# A nanobody against an archaeal thermonuclease family protein

A tyrosine stands on one strand of this archaeal thermonuclease family protein, amid a surface rich in lysine and arginine. That patch is the site the nanobody covers. All structures and binding outcomes here are computational estimates, and none has been measured.

Target sequence: MVQRKKSVRRKVQKVIDGDTFTVRNRVGGSQYIRVAGVNAPEKGQRGYASAKKDLSKLKGKTVTLRPKAKSYGRTVADVIYKRKKLRDK

Starting nanobody: QVQLQESGGGSVQAGGSLKLSCAASGRIGRVLFMGWFRQAPGQDREFVATIEWDGITDYADSVKGRFTISRDNAKNTGYLQMNSLKPEDTAVYYCAAIIADIDDPDSGTMYWGQGTQVTVSS

A model of the two together, with the target as the first chain:
């Protein structure tokens, strides 16, 4: 029985876009983390570069991940850095 | 500029097989992740299968045992072998890939193909 998803700490490795990054050691079966609660623009949409630049500030930093689901081959997780959860404004 | 081109779609009778290809072209880095997604009329886009650079795969429950995803890293091409096709598999199949950026080893970009139609008649 699984009651709650376990929090883990991971270093942000590669940033893909404004809501997706990679980690070295898998979380929820995937190296690809989709930030829950953030709907960043896709490539070709207005704001893509800015959103990717914002997430890229976390490259090399350690974050806390709370896995919630799997979607499109990625682990959807709450991402917490310095005790603040990443979210859309 | 990077492009993904799907091929191999078409019409087939139930029980038949098709093999889809997705070729990444352009000035590109390593293809980190490839995946197939599908959308039938009136439905949301559905995850089908993914494969990572190191060969780790994942499949939707509806296709396990019938579909096999593979990749040829030398050709920057992914494949989806679809066996035992059913009318319910009828959809536009989209390739997606996450590709490492040439100028930044700590950055990647997700690309989508244009889609290829698969039609399975009973």
């Amino acid at each position: 029985m699984v009651q709650r998803k376990k929090s883990v700490r991971r270093k942000v490795q590669k940033v893909i876009d404004g809501d997706t990054f990679t980690v070295r050691n898998r979380v929820g079966g995937s190296q690809y983390i989709r930030v829950a609660g953030v709907n960043a623009p896709e490539k070709g949409q207005r704001g893509y570069a800015s959103a990717k630049k914002d997430l890229s500030k976390l490259k090399g930093k350690t974050v806390t991940l709370r896995p919630k689901a799997k979607s499109y081959g990625r682990t959807v997780a709450d991402v917490i850095y310095k005790r603040k959860k990443l979210r859309d404004k | 500029q990077v492009q993904l081109q799907e091929s191999g779609g078409g019409s087939v009778q139930a029980g038949g097989s098709l093999k889809l290809s997705c070729a990444a072209s352009g000035r590109i880095g390593r293809v980190l992740f490839m995946g197939w997604f599908r959308q039938a009329p009136g439905q949301d886009r559905e995850f089908v299968a993914t494969i990572e650079w190191d060969g780790i795969t994942d499949y939707a429950d509806s296709v396990k045992g019938r579909f096999t995803i593979s990749r040829d890293n030398a050709k920057n091409t992914g494949y989806l072998q679809m066996n035992s096709l059913k009318p319910e598999d009828t959809a536009v199949y989209y390739c997606a890939a996450i590709i490492a950026d040439i100028d930044d080893p700590d950055s990647g970009t997700m690309y989508w193909g244009q889609g290829t139609q698969v039609t399975v008649s009973s």

Numbering runs sequentially along each chain, not by an antibody scheme. The tyrosine is target Tyr32. Mutations are always in the binder, and each mutant is built on and compared with the working design, the best so far.

## CDR3 and the target lysines

p.Asp104Trp replaces a CDR3 aspartate that forms a salt bridge with target Lys59. Predicted binding falls sharply. The mutant has no reliable pose, plausibly because a bulky, neutral indole cannot replace the charge pairing.

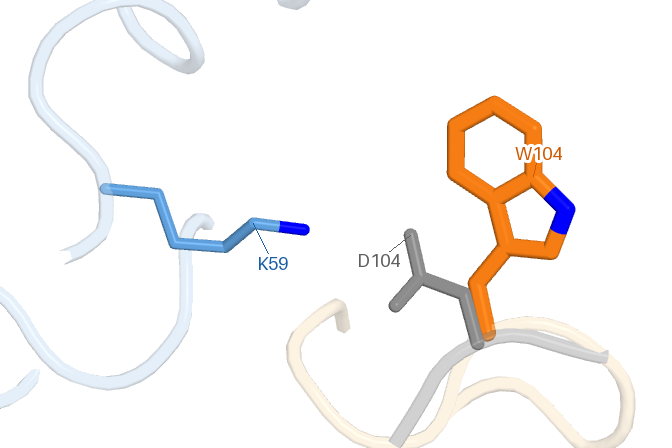
p.Asp104Trp beside target Lys59, with the old side chain in gray, the new one in orange and target residues in blue. These views use one predicted model apiece and draw its polar contacts as dashes; a bond that most other predictions lack is treated as absent in the text.

p.Thr109His changes a CDR3 threonine resting against target Lys43. In the model, this mutant is impaired. Its placement on the target is uncertain, though an imidazole may simply be too large for the spot.

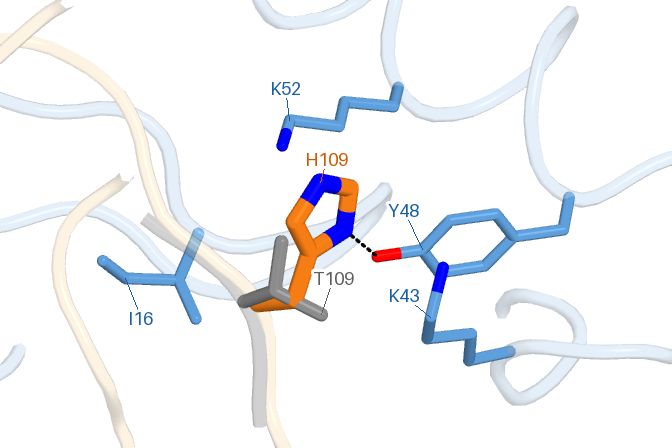
p.Thr109His with target Ile16, Lys43, Tyr48 and Lys52.

## Around target Tyr32 and Val15

p.Phe33Met swaps a CDR1 ring that packs against target Tyr32 and Gly73. It shifts predicted binding favorably and enters the working design. Methionine keeps only the Tyr32 contact, so its flexible chain may fit that ring more comfortably.

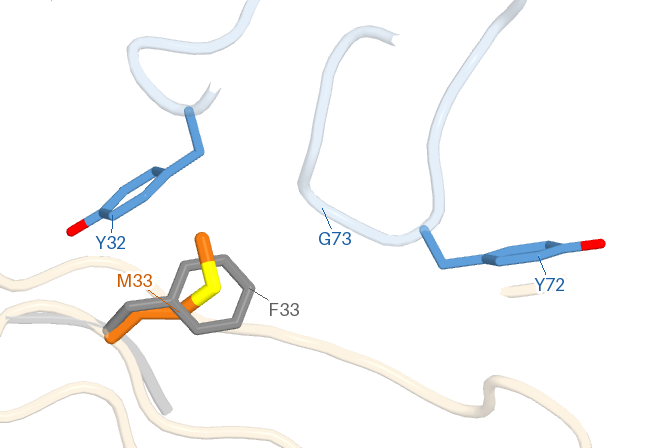
p.Phe33Met with target Tyr32, Tyr72 and Gly73.

p.Asp106Tyr alters a CDR3 residue that lies against target Lys59 and hydrogen-bonds through its backbone to Val15 and Lys59. Computed binding is about flat, and the aspartate stays. Tyrosine loses the Lys59 hydrogen bond but keeps the packing and the Val15 bond, which needs no particular side chain.

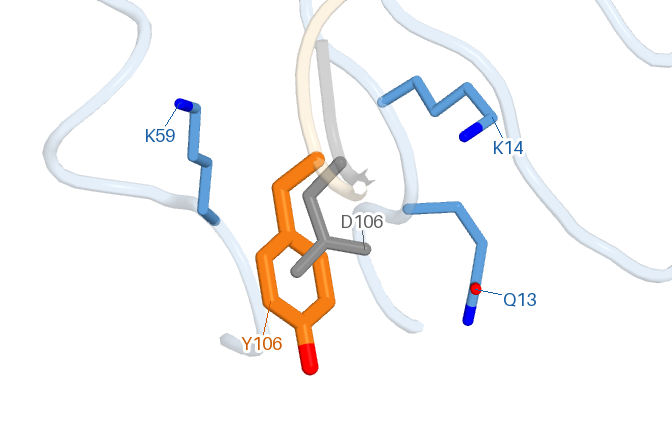
p.Asp106Tyr with target Gln13, Lys14 and Lys59.

p.Asp54Ser + p.Gly108Ser + p.Tyr111Phe changes three contacts. Binder Asp54 pairs with target Arg26, Gly108 makes backbone hydrogen bonds to target Val15 and Lys52, and Tyr111 leans on target Lys43. The modelled result is severely impaired. No dependable pose emerges; lost charge and crowding at the glycine are both candidates, but cannot be separated.

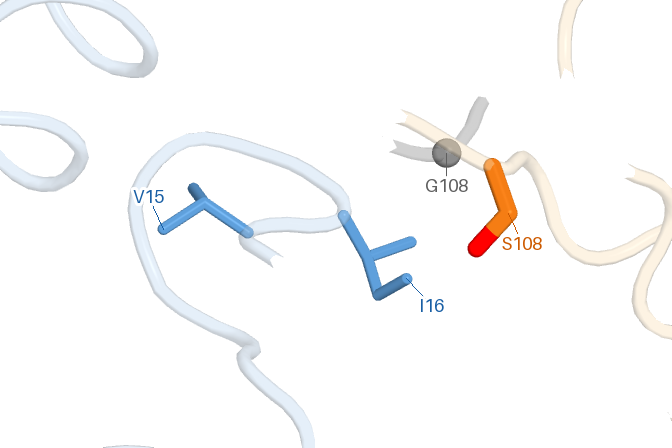
p.Gly108Ser with target Val15 and Ile16.

p.Leu32Tyr enlarges a CDR1 leucine that packs on target Lys14 and hydrogen-bonds through its backbone to target Tyr32. The prediction shifts strongly against binding. The complex is left unresolved, perhaps because a rigid ring does not fit where the leucine sits.

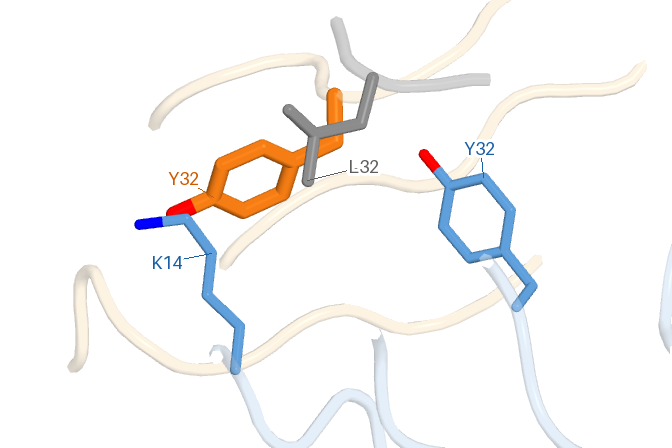
p.Leu32Tyr with target Lys14 and Tyr32.

## CDR2 and the Arg26 loop

p.Trp53Glu + p.Asp58His changes two CDR2 residues. Trp53 has no lasting target contact, and Asp58 now only grazes target Lys70, Tyr72 and Gly73. Predicted binding goes up, and both mutations are carried forward. His58 settles against target Gly73, while Glu53 makes no stable contact and binder Arg30 comes near the like charge of target Lys14. Either the new packing or the glutamate's long-range attraction to a basic surface could contribute.

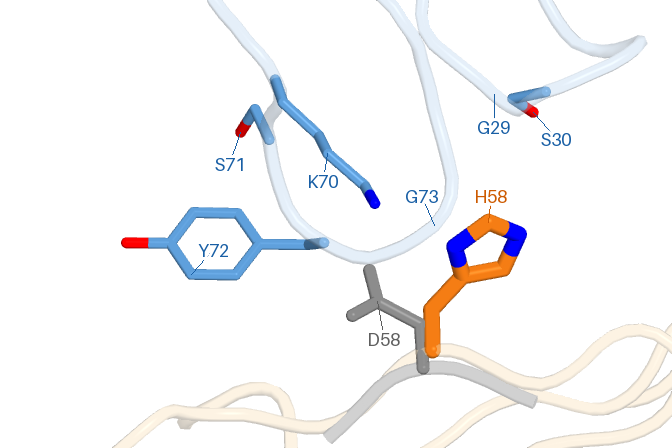
p.Asp58His with target Gly29, Ser30, Lys70, Ser71, Tyr72 and Gly73.

p.Asp54Asn + p.Ile56Ser alters two neighbors of target Arg26, the first forming a salt bridge and the second packing against it. Computed binding is impaired, so neither is kept. Asn54 only brushes the arginine, Ser56 hydrogen-bonds to it, and binder His58 leaves target Gly73. One hydrogen bond seems a poor trade for charge pairing and nonpolar cover.

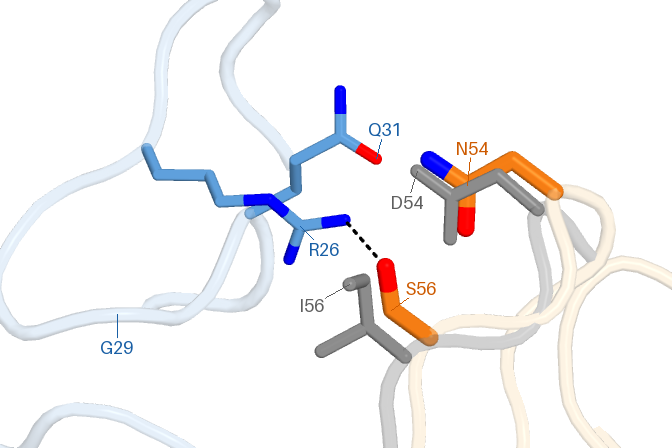
p.Ile56Ser + p.Asp54Asn with target Arg26, Gly29 and Gln31.

p.Asp54Asn + p.Ile98Thr combines the same change at the Arg26 bridge with one in CDR3, where Ile98 spans target Ile16 and Tyr32. The pair shifts modelled binding unfavorably. The bridge again disappears, Thr98 reaches only Ile16, and binder Glu52 loses its packing on target Tyr32. Suspicion falls on the shared asparagine, but a less covered tyrosine could also matter.

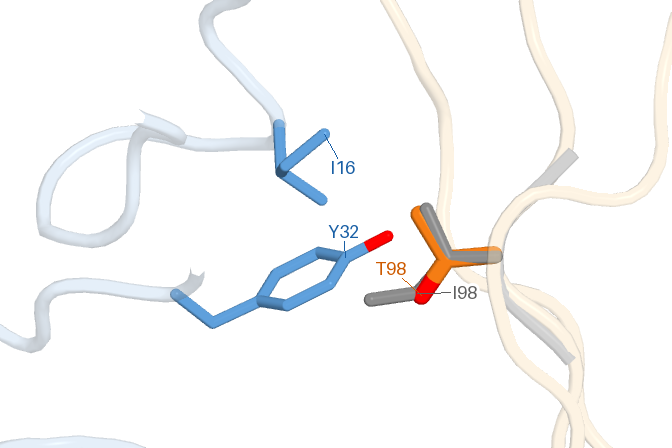
p.Ile98Thr with target Ile16 and Tyr32.

## CDR3 along the Lys14 strand, and its neighbors

p.Gly108Leu adds a side chain where the binder backbone bonds to target Val15 and Lys52. Predicted binding drops steeply. No credible pose remains, suggesting that this close approach needs glycine's small size or backbone freedom.

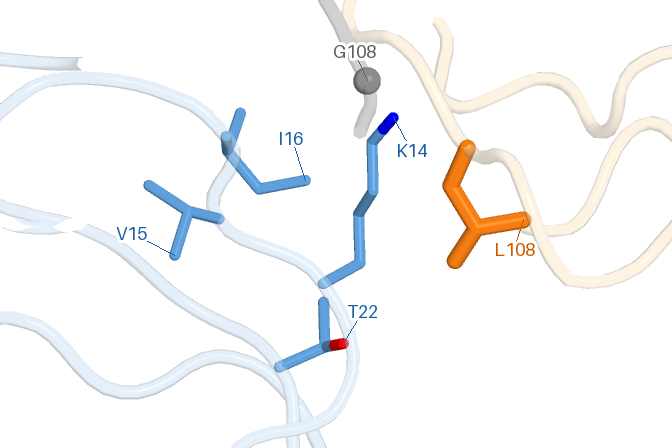
p.Gly108Leu with target Lys14, Val15, Ile16 and Thr22.

p.Ala100Glu lengthens a CDR3 residue with no persistent target contact. Binding is predicted to improve, and the mutation joins the working design. Glu100 forms a salt bridge with target Lys14, the likely source of the gain, and may also offset nearby binder Arg30.

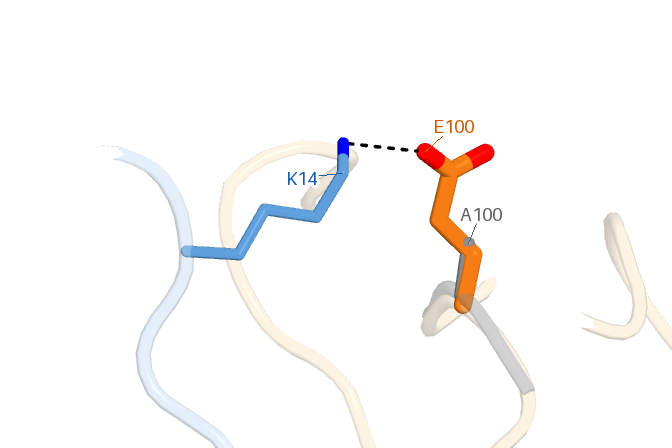
p.Ala100Glu with target Lys14.

p.Ile56Met + p.Asp106Tyr + p.Met110Arg spans two loops. Binder Ile56 packs on target Arg26, Asp106 contacts target Val15 and Lys59, and Met110 skims target Ile16 and Lys43. Together they shift computed binding favorably, and all three are adopted. Met56 and Tyr106 preserve their predecessors' contacts, and binder His58 gains packing on target Ser30. Arg110 sits near target Arg74, a potentially repulsive pairing. The contacts do not clearly explain the gain or single out a mutation.

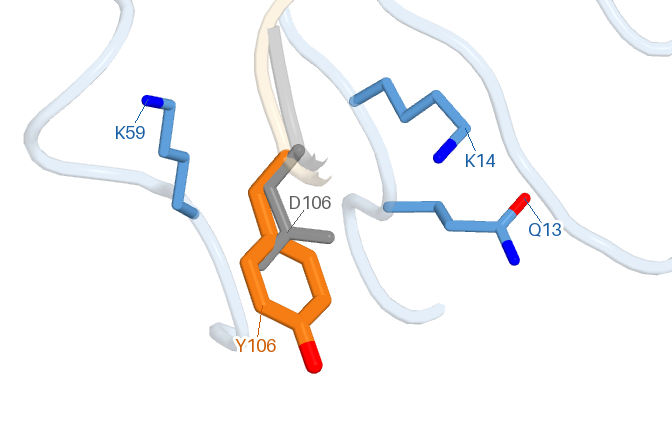
p.Asp106Tyr with target Gln13, Lys14 and Lys59.

p.Tyr111Trp enlarges a CDR3 ring that now hardly reaches target Lys43. Expected binding is essentially flat, and the tyrosine stays. Tryptophan does pack on the lysine, but contact with this flexible side chain apparently adds little.

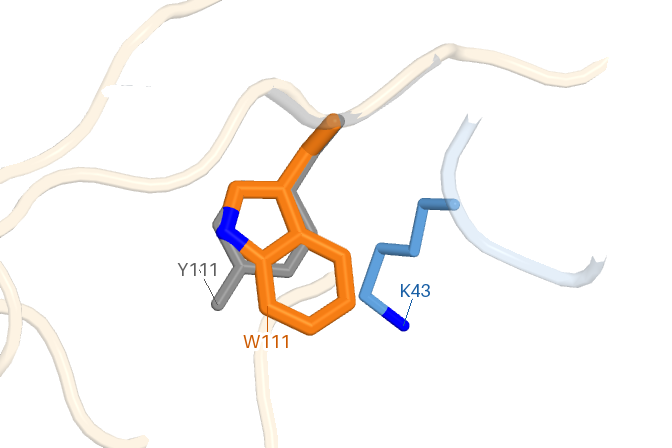
p.Tyr111Trp with target Lys43.

p.Glu100Tyr + p.Gly108Leu replaces both the glutamate paired with target Lys14 and the glycine bonded to target Val15 and Lys52. This mutant is heavily impaired in the prediction. It has no trustworthy pose. Leu108 alone has that effect, so little can be learned about Tyr100.

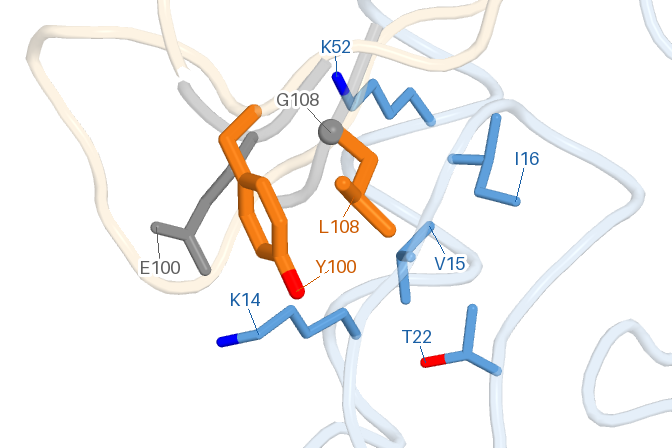
p.Gly108Leu + p.Glu100Tyr with target Lys14, Val15, Ile16, Thr22 and Lys52.

p.Tyr106Asp restores the original residue where the binder bonds to target Val15 and both bonds to and packs on Lys59. It leaves modelled binding about where it is, and Tyr106 remains. The Val15 bond and Lys59 packing persist, the backbone bond to Lys59 goes, and binder Ser107 switches its hydrogen bond from target Lys52 to Lys59. Again, the backbone seems to matter more here than the side chain.

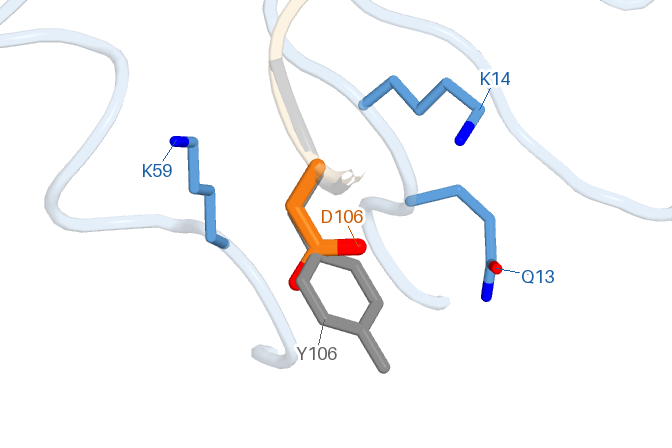
p.Tyr106Asp with target Gln13, Lys14 and Lys59.

## Across Arg26, Tyr32 and Lys59

p.Glu52His + p.Asp104Gln replaces two acids. Binder Glu52 pairs with target Arg26 and packs on Tyr32, while Asp104 pairs with target Lys59. Predicted binding is far down. His52 keeps only the packing, Gln104 has no stable partner, and binder His58 slips off target Ser30. Losing both salt bridges is the probable cause, though their shares are unknown.

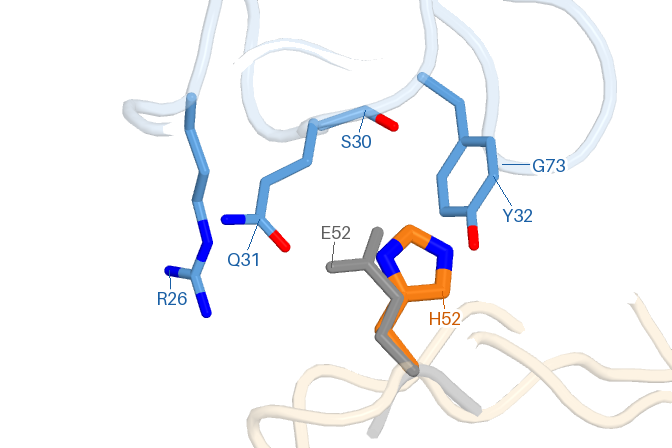
p.Glu52His with target Arg26, Ser30, Gln31, Tyr32 and Gly73.

p.His58Tyr + p.Ile98Val + p.Tyr106Asp changes the histidine on target Ser30 and Gly73, the isoleucine on target Ile16 and Tyr32, and the tyrosine by target Val15 and Lys59. Computed binding is impaired, and the working design stands. Tyr58 adds hydrogen bonds to target Arg26 and the Gly29 backbone, plus packing on Gly29. Asp106 behaves much as before, while Val98 loses target Tyr32. That loss echoes Thr98 and may outweigh the new contacts, but neither change at 98 is tested alone.

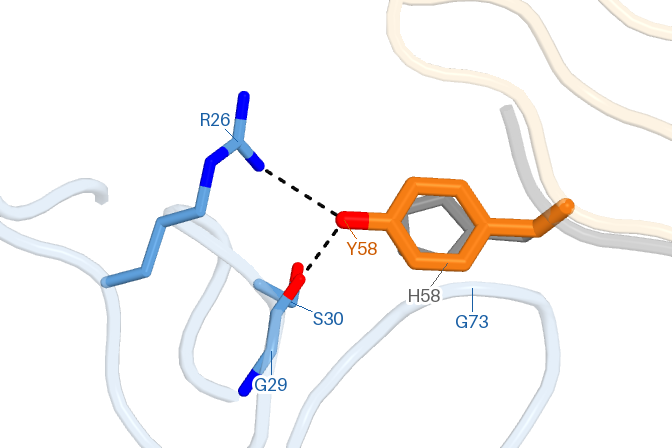
p.His58Tyr with target Arg26, Gly29, Ser30 and Gly73.

## The whole interface

The best design carries p.Phe33Met + p.Trp53Glu + p.Ile56Met + p.Asp58His + p.Ala100Glu + p.Asp106Tyr + p.Met110Arg. It is predicted to bind far better than the starting nanobody, with a confidently modelled interface.

Final nanobody: QVQLQESGGGSVQAGGSLKLSCAASGRIGRVLMMGWFRQAPGQDREFVATIEEDGMTHYADSVKGRFTISRDNAKNTGYLQMNSLKPEDTAVYYCAAIIEDIDDPYSGTRYWGQGTQVTVSS

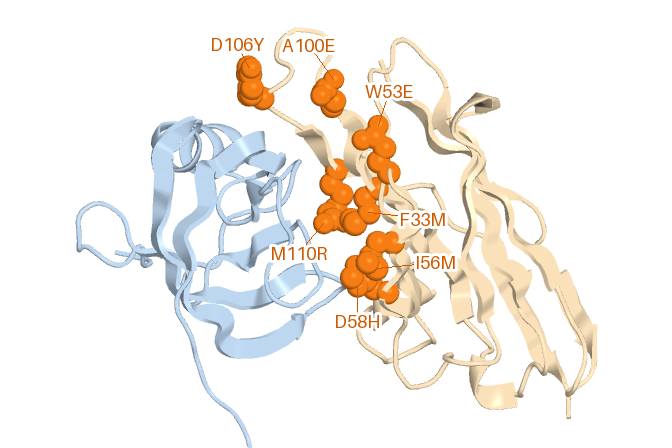
The final complex, with the target in pale blue, the binder in pale orange and side chains that differ from the start as orange spheres.

The predictions favor acids facing the target's basic residues: binder Glu52 and Asp54 at Arg26, Glu100 at Lys14, and Asp104 at Lys59. Binder Asp101 pairs with target Lys52, and framework Phe37 and Phe47 pack on target Tyr72, though these three go untested.

Around target Tyr32, the models favor nonpolar, nonaromatic side chains: binder Leu32, Met33 and probably Ile98. Along target Val15, backbone hydrogen bonds appear to hold CDR3, with glycine preferred at binder position 108 and either aspartate or tyrosine accepted at 106. Position 111 takes tyrosine or tryptophan about equally.

The predictions argue against neutralizing the paired acids, adding bulk at binder positions 32, 108 or 109 and, more tentatively, shortening Ile98. Extra contacts alone do not guarantee better predicted binding.